# Reshaping a nanobody against a conserved protein from Lactobacillus crispatus

Target sequence, possibly a single domain of this protein: MYKIVFYQDKNGRREVEEYLKRISSSKQLNDKRVAGKLCYQLELLELLGPQIEYPQARFLRGLKYPIWELRPLPERVFFIAWQKDNFVLLSHYTKDQNKTDIKQLNHAIRLADDWFERFGK

Starting nanobody sequence: QVQLQESGGGLVQAGGSLRLSCAASERSGRITMMGWYRQAPGKEREFVATIFVRDFTNYADSVKGRFTISRDNAKNTVYLQMNSLKPEDTAVYYCAAIAVRDDDDEEYWGQGTQVTVSS

Predicted structure:
Amino acid sequence: MYKIVFYQDKNGRREVEEYLKRISSSKQLNDKRVAGKLCYQLELLELLGPQIEYPQARFLRGLKYPIWELRPLPERVFFIAWQKDNFVLLSHYTKDQNKTDIKQLNHAIRLADDWFERFGK
Amino acid sequence: QVQLQESGGGLVQAGGSLRLSCAASERSGRITMMGWYRQAPGKEREFVATIFVRDFTNYADSVKGRFTISRDNAKNTVYLQMNSLKPEDTAVYYCAAIAVRDDDDEEYWGQGTQVTVSS
């Protein structure tokens, strides 16, 4: 069984954890639907690890790190494998266009850089 | 498809307690959230409490400390323990559920159960 870790920056910010708390407590039922999908995908990630399949998660090729995305549509959550049997959730964003979200991907890469620098690979 | 059956509503004196139950009938898919919303006459339906599969619970500010949501995972049943009831808690209480299949989801609602708190 795999473990989920939330990325935390040097200022104590936990972008994905704070997001999940916010949408799960929202008055908007659509936010709770996204929260439900994300919780389901985290359950699958804990059970299946790297065997998690599309459309729940997608592996992103050709990057500095082996980065994946969870797909609690319309949201995306970037994550990486870390050490034995851990996955670190880095960042999230709403995908509202067909074009490449390079800014969001670069953000996730910077967070992975920071994590590995502070805690090791 | 999910069908939701509420029970446990009724008439109670202020300061009293009630326990609501909501049973979900089995279907395909994974129920990832169950919860309670309420609607008083002339008002919009409002959030009361939810519980997610990871035991993540949320409460409306107006019920924190008085209401407790819990779940029996084996029976797909959610409970709302309502203590220290006030006349302003009078409403129809609706059970809600979100079920996920593959990359899709659906929301389901019960028929509602009346809770009346007399002063």

The site was mainly helical. On the target, Leu20, Gly36, Cys39 and Leu42 formed an uncharged surface, flanked by acidic Glu43 and Glu46 and by basic Lys32, Arg33 and Lys37. The nanobody's CDR2 loop lay around target Cys39, CDR1 near Gly36 and Tyr40, and CDR3 along the basic side.

All structures and outcomes here were computed, and none was tested by experiment. Residues are numbered sequentially along each chain, not by an antibody scheme. Each step made substitutions in the baseline, the best nanobody up to that point.

## CDR2 and the charged flanks

Step 1 combined R54K+I98L+D103N. Arg54 had formed a salt bridge with target Glu46 and touched Cys39 and Leu42, Ile98 had met target Lys32 and Arg33, and Asp103 target Pro55. Predicted affinity decreased. The variant could not be placed reliably, so the cause remained unclear.

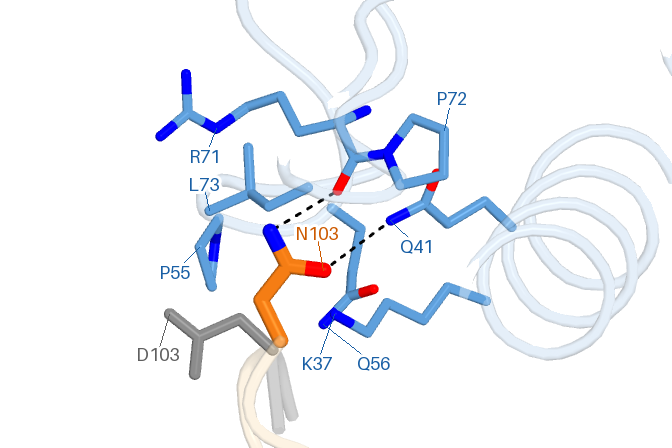
D103N near target Pro55 and Gln56, with the old side chain gray, the new one orange and target residues blue. Each close-up shows one of several predicted models, with close polar atoms joined by dashes; the text goes by what most predictions agree on, which may be fewer bonds.

Step 2, F56M, replaced a ring that rested on target Leu20. The variant was predicted to bind better and became the baseline. Met56 kept that contact and also reached target Cys39, perhaps because a flexible chain followed the surface more closely.

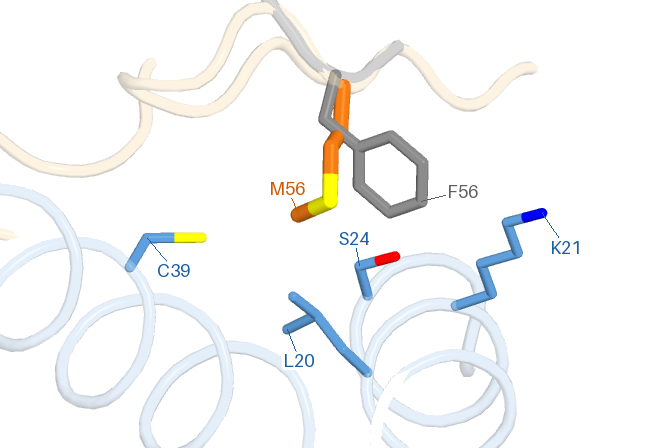
F56M beside target Leu20 and Cys39.

In step 3, F52I exchanged the ring lying across target Ser24, Lys32, Ala35, Gly36 and Cys39. Predicted affinity decreased sharply, and no dependable pose emerged. Small residues such as glycine leave a flat patch on a helix, which a short, branched side chain probably covered poorly.

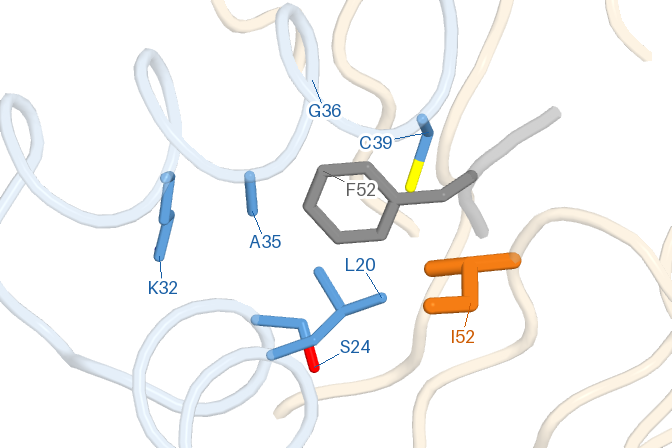
F52I among target Ser24, Ala35, Gly36 and Cys39.

Step 4 made R30S+V53S+D105A. Arg30 had touched target Tyr40 and paired with Glu43, Val53 had met target Cys39, and Asp105 had paired with target Arg33 and Lys37. The set was predicted to be helpful and was carried forward. Ser30 made no lasting contact, Ser53 hydrogen-bonded to target Glu43, and Ala105 still lay against both basic residues. Binder Thr32 also gained a hydrogen bond to the backbone of target Gly36. The lost salt bridges seemed dispensable, though no single substitution could be credited.

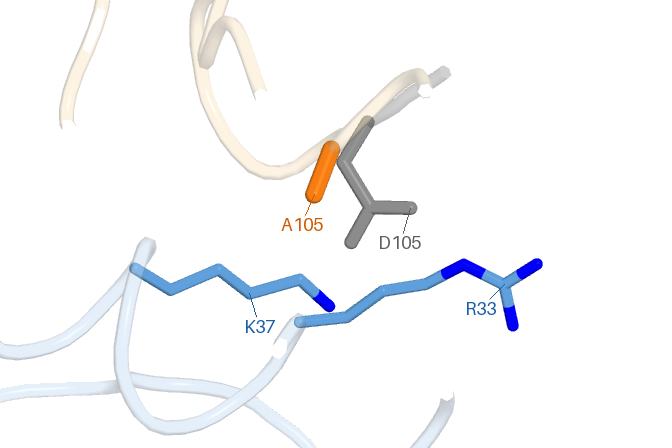
D105A beside target Arg33 and Lys37.

## CDR1 and the rim of the site

Step 5, S30R, restored arginine where serine had no stable partner. Predicted affinity was essentially unchanged, so Ser30 stayed. Arg30 regained target Tyr40 and the salt bridge with Glu43, but an exposed ion pair may barely repay the cost of displacing water.

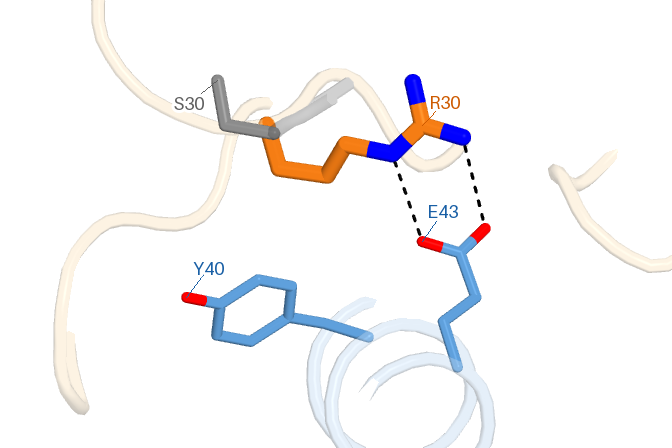
S30R next to target Tyr40 and Glu43.

Step 6 introduced T32Y+N58K+E107V. Thr32 and Asn58 had hydrogen-bonded to the target backbone at Gly36 and Ser24, respectively, and Glu107 had paired with target Arg33. This design was predicted to bind far worse and had no trustworthy pose. Tyrosine may have crowded the helix, or the shift toward positive charge may have suited the basic flank poorly.

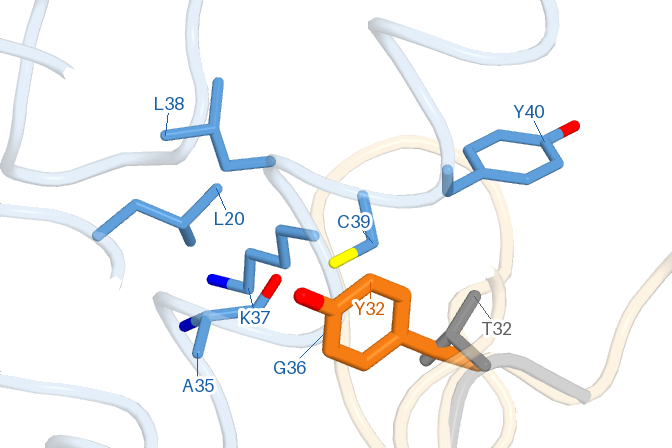
T32Y near target Gly36 and Tyr40, with the variant laid onto the baseline's pose.

## The CDR2 and CDR3 loops

Step 7 applied R54L+M56I+N58D. Arg54 had paired with target Glu46, Met56 had touched target Leu20 and Ser24, and Asn58 target Ser24 and Ser25. A large decrease in predicted affinity followed. Leu54 met target Ile4, Leu42 and Glu46 without a salt bridge, Ile56 moved to target Phe6, and Asp58 only grazed the surface. Losing polar anchors plausibly loosened CDR2.

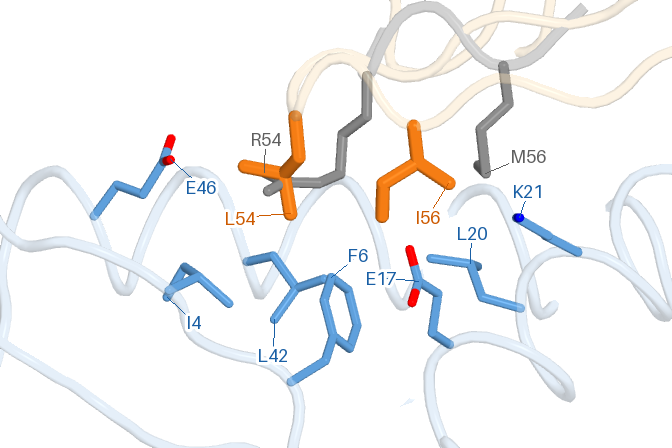
R54L and M56I near target Ile4, Phe6, Leu42 and Glu46.

Step 8 was D102T+D104Q+A105G. Asp102 had made a backbone hydrogen bond with target Gln56, Asp104 had skimmed target Lys37, and Ala105 had leaned on target Arg33 and Lys37. The set was predicted to be harmless but was not kept. Thr102 preserved the bond, while Gln104 and Gly105 made only faint contact, suggesting that these side chains contributed little.

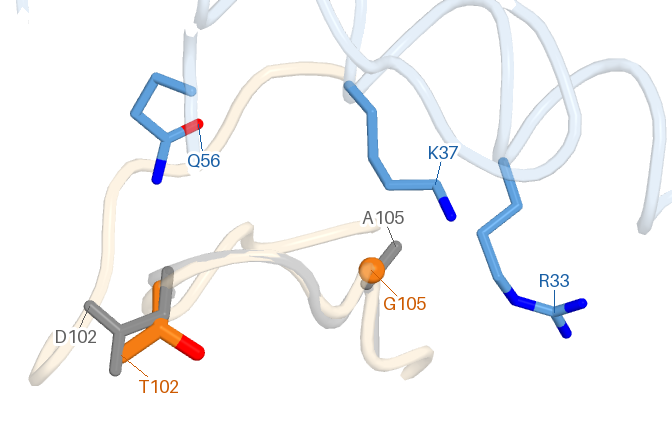
A105G and D102T with target Arg33, Lys37 and Gln56.

In step 9, R54S alone shortened the side chain that ran past target Cys39 and Leu42 to Glu46. It was predicted to be very harmful. No reliable pose was obtained, but serine presumably supplied neither the reach nor the charge that this acidic flank favored.

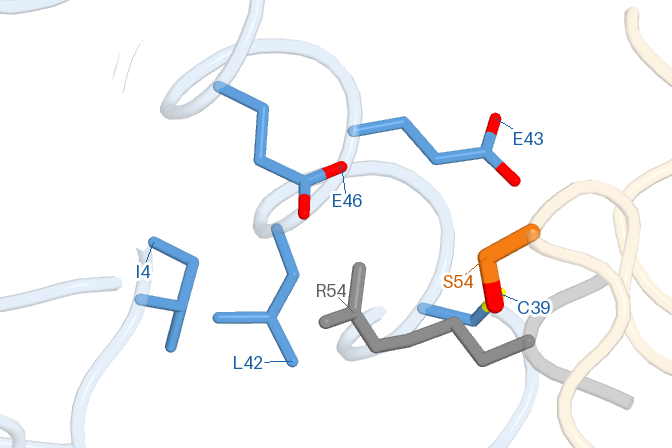
R54S near target Cys39, Leu42 and Glu46.

Step 10, D102N, neutralized the residue that shared a backbone hydrogen bond with target Gln56. Predicted affinity held level, and the baseline stood. Asn102 only brushed target Tyr40 and Gln56, so neither the charge nor that bond appeared important.

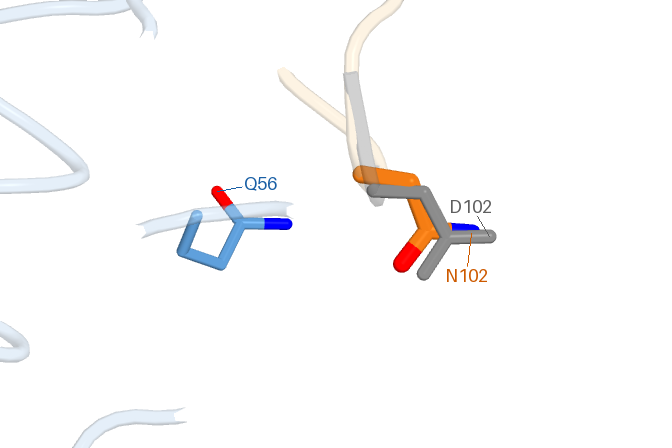
D102N beside target Gln56.

Step 11 joined F52L+V100Y+A105Y. Phe52 had covered the patch around target Gly36, Val100 had touched target Lys37 and Tyr40, and Ala105 target Arg33 and Lys37. The variant was predicted to bind much worse, and its placement was uncertain. Loss of the ring echoed step 3, although either bulky tyrosine could also have interfered.

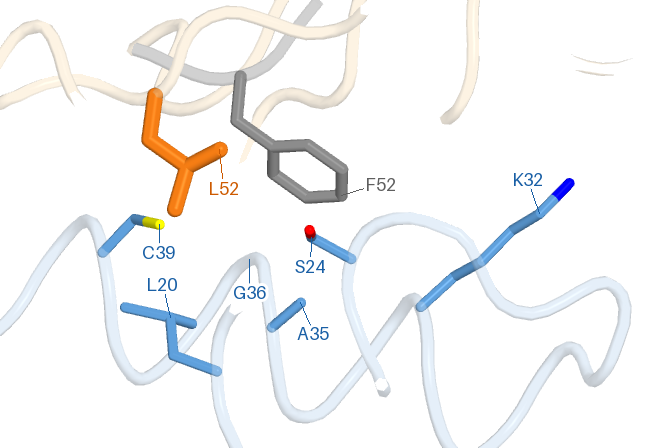
F52L among target Ser24, Ala35, Gly36 and Cys39.

## Around target Cys39 and out to Gln56

Step 12, S53F, replaced the serine that hydrogen-bonded to target Glu43. Predicted affinity increased greatly, making this the baseline. Phe53 lay against target Ile4, Cys39, Leu42, Glu43 and Glu46, probably burying enough nonpolar surface between helix and strand to outweigh the lost bond. The whole pose shifted: binder Phe52 left target Lys32, Ala35 and Gly36 for Leu20 and Lys21, while binder Met33 gained target Ser24 and Ala35.

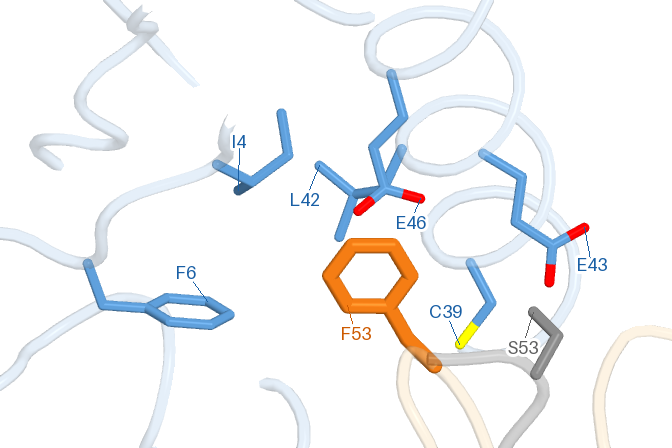
S53F among target Ile4, Cys39, Leu42, Glu43 and Glu46, with the old binder laid onto the new pose.

Step 13 tried F53I+T57D+I98D. Phe53 had filled the pocket by target Leu42, Thr57 had scarcely reached target Lys21, and Ile98 had covered target Lys32 and Gly36. The combination was predicted to be strongly harmful and yielded no credible pose. An underfilled pocket or a buried charge at binder position 98 could have been responsible.

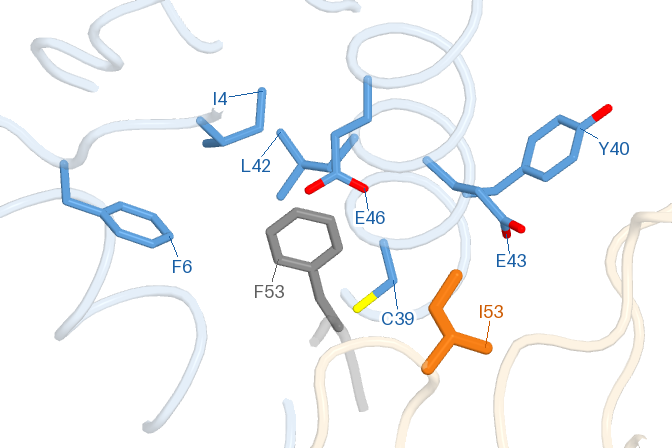
F53I near target Ile4, Cys39 and Leu42.

In step 14, M33I altered a residue touching target Ser24, Lys32 and Ala35. The design was predicted to bind about as well, and Met33 remained. Ile33 met target Ala35, Gly36 and Cys39, apparently trading one patch for another of similar value.

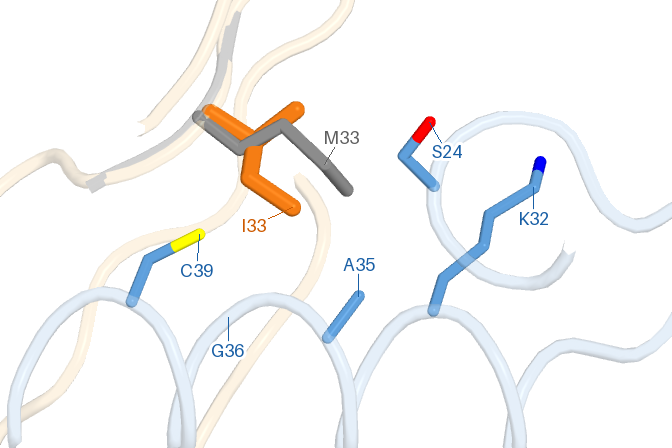
M33I with target Lys32, Ala35, Gly36 and Cys39.

Step 15, D103N, changed a residue in only glancing contact with target Lys37, Pro55 and Gln56. It was predicted to be harmless and was not adopted. Asn103 hydrogen-bonded to target Gln56, but at this edge water probably served as an equally good partner.

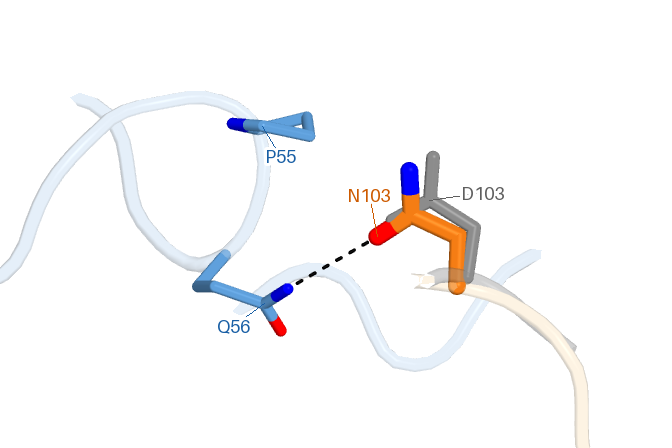
D103N beside target Pro55 and Gln56.

## The aromatic residues of CDR2

Step 16 made F52T+R54H+M56W. Phe52 had touched target Leu20, Lys21, Ser24 and Cys39, Arg54 had paired with target Glu46, and Met56 had met target Phe6, Glu17 and Lys21. Predicted affinity decreased. Thr52 hardly reached the surface, His54 offered a hydrogen bond in place of the salt bridge, and Trp56 added target Leu20. That extra packing seemingly fell short of offsetting the losses.

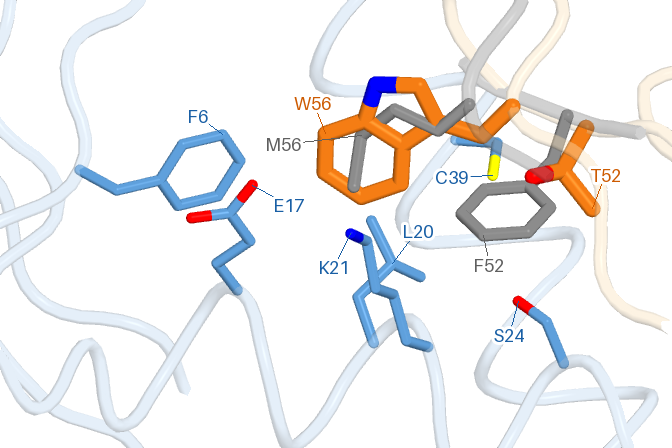
M56W and F52T near target Phe6, Leu20, Lys21 and Cys39.

Step 17 combined F53Y+D102L+D103Y. Phe53 had occupied the pocket by target Leu42, while both aspartates had hovered near target Gln56. Predicted affinity stayed about the same, and the baseline was retained. Tyr53 kept the pocket contacts, added target Phe6 and hydrogen-bonded to Glu46, and Tyr103 rested on target Pro55 and Gln56. Preserving the ring at position 53 likely explained the tolerance.

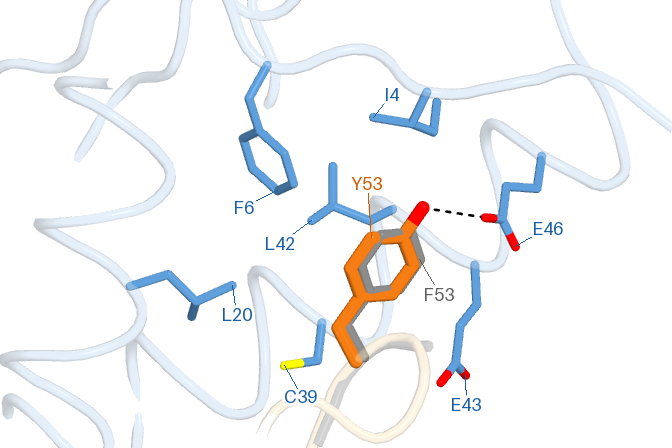
F53Y among target Ile4, Phe6, Leu42 and Glu46.

Step 18 introduced T32W+F53H+V100M. Thr32 had bonded to the backbone of target Gly36, Phe53 had sat in its pocket, and Val100 had touched target Gly36, Lys37 and Tyr40. The result was predicted to bind far worse. Trp32 and Met100 both lost target Gly36, and His53 hydrogen-bonded to target Glu46 but gave up Ile4, Cys39 and Glu43. Extra bulk over the helix and a more polar ring may both have contributed.

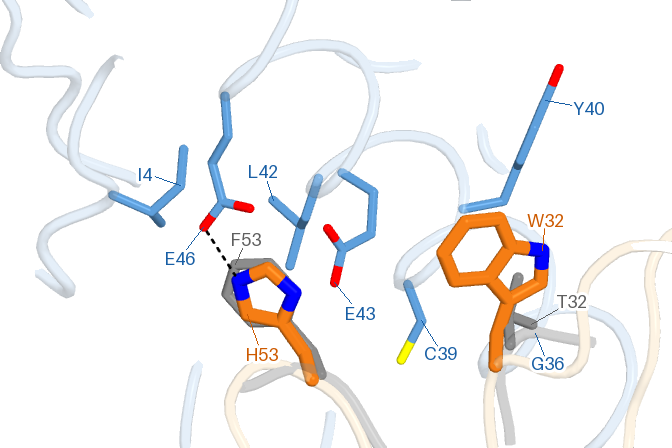
F53H and T32W near target Gly36, Tyr40, Leu42 and Glu46.

Step 19 applied F52H+N58R+A105G. Phe52 had lain between target Leu20, Lys21, Ser24 and Cys39, Asn58 had hydrogen-bonded to target Ser25 and the Lys21 backbone, and Ala105 had touched target Arg33 and Lys37. Predicted affinity decreased steeply. His52 retained only target Leu20 and Cys39, Arg58 lost the backbone bond, and Gly105 kept just a backbone bond with target Arg33. Since A105G had been tolerated in step 8, albeit in the earlier pose, the CDR2 substitutions were the likelier cause.

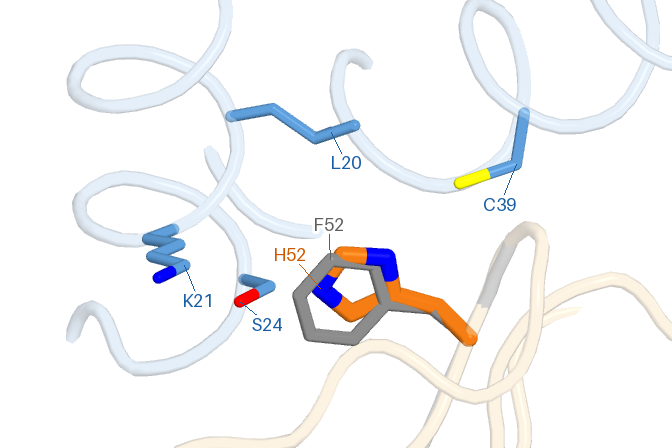
F52H beside target Leu20, Lys21, Ser24 and Cys39.

## The interface as a whole

The best design came from step 12. It carried R30S+V53F+F56M+D105A and was predicted to bind far better than the start, with a confidently modelled interface.

Its sequence: QVQLQESGGGLVQAGGSLRLSCAASERSGSITMMGWYRQAPGKEREFVATIFFRDMTNYADSVKGRFTISRDNAKNTVYLQMNSLKPEDTAVYYCAAIAVRDDDAEEYWGQGTQVTVSS

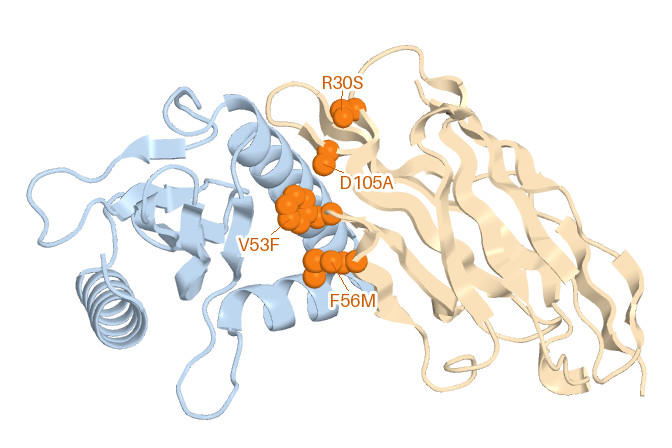
The final complex, with the target pale blue, the binder pale orange and side chains that differ from the start as orange spheres.

Above all, the predictions favored a CDR2 with Phe52 against target Leu20 and Cys39, phenylalanine or perhaps tyrosine at position 53 in the pocket by target Ile4 and Leu42, and Arg54 paired with target Glu46. Flexible methionine was preferred to phenylalanine at binder position 56. Weaker evidence, from combined substitutions, supported keeping Thr32 and Asn58 for bonds to the target backbone, and nonpolar Ile98 and Val100 over target Gly36.

Binder positions 30, 33 and 102 to 105 tolerated several changes, and extra polar contacts at the rim brought no clear predicted gain. The changes to avoid were removing the phenyl ring at position 52 or 53, shortening Arg54 and, more tentatively, placing bulky side chains at positions 32 and 100.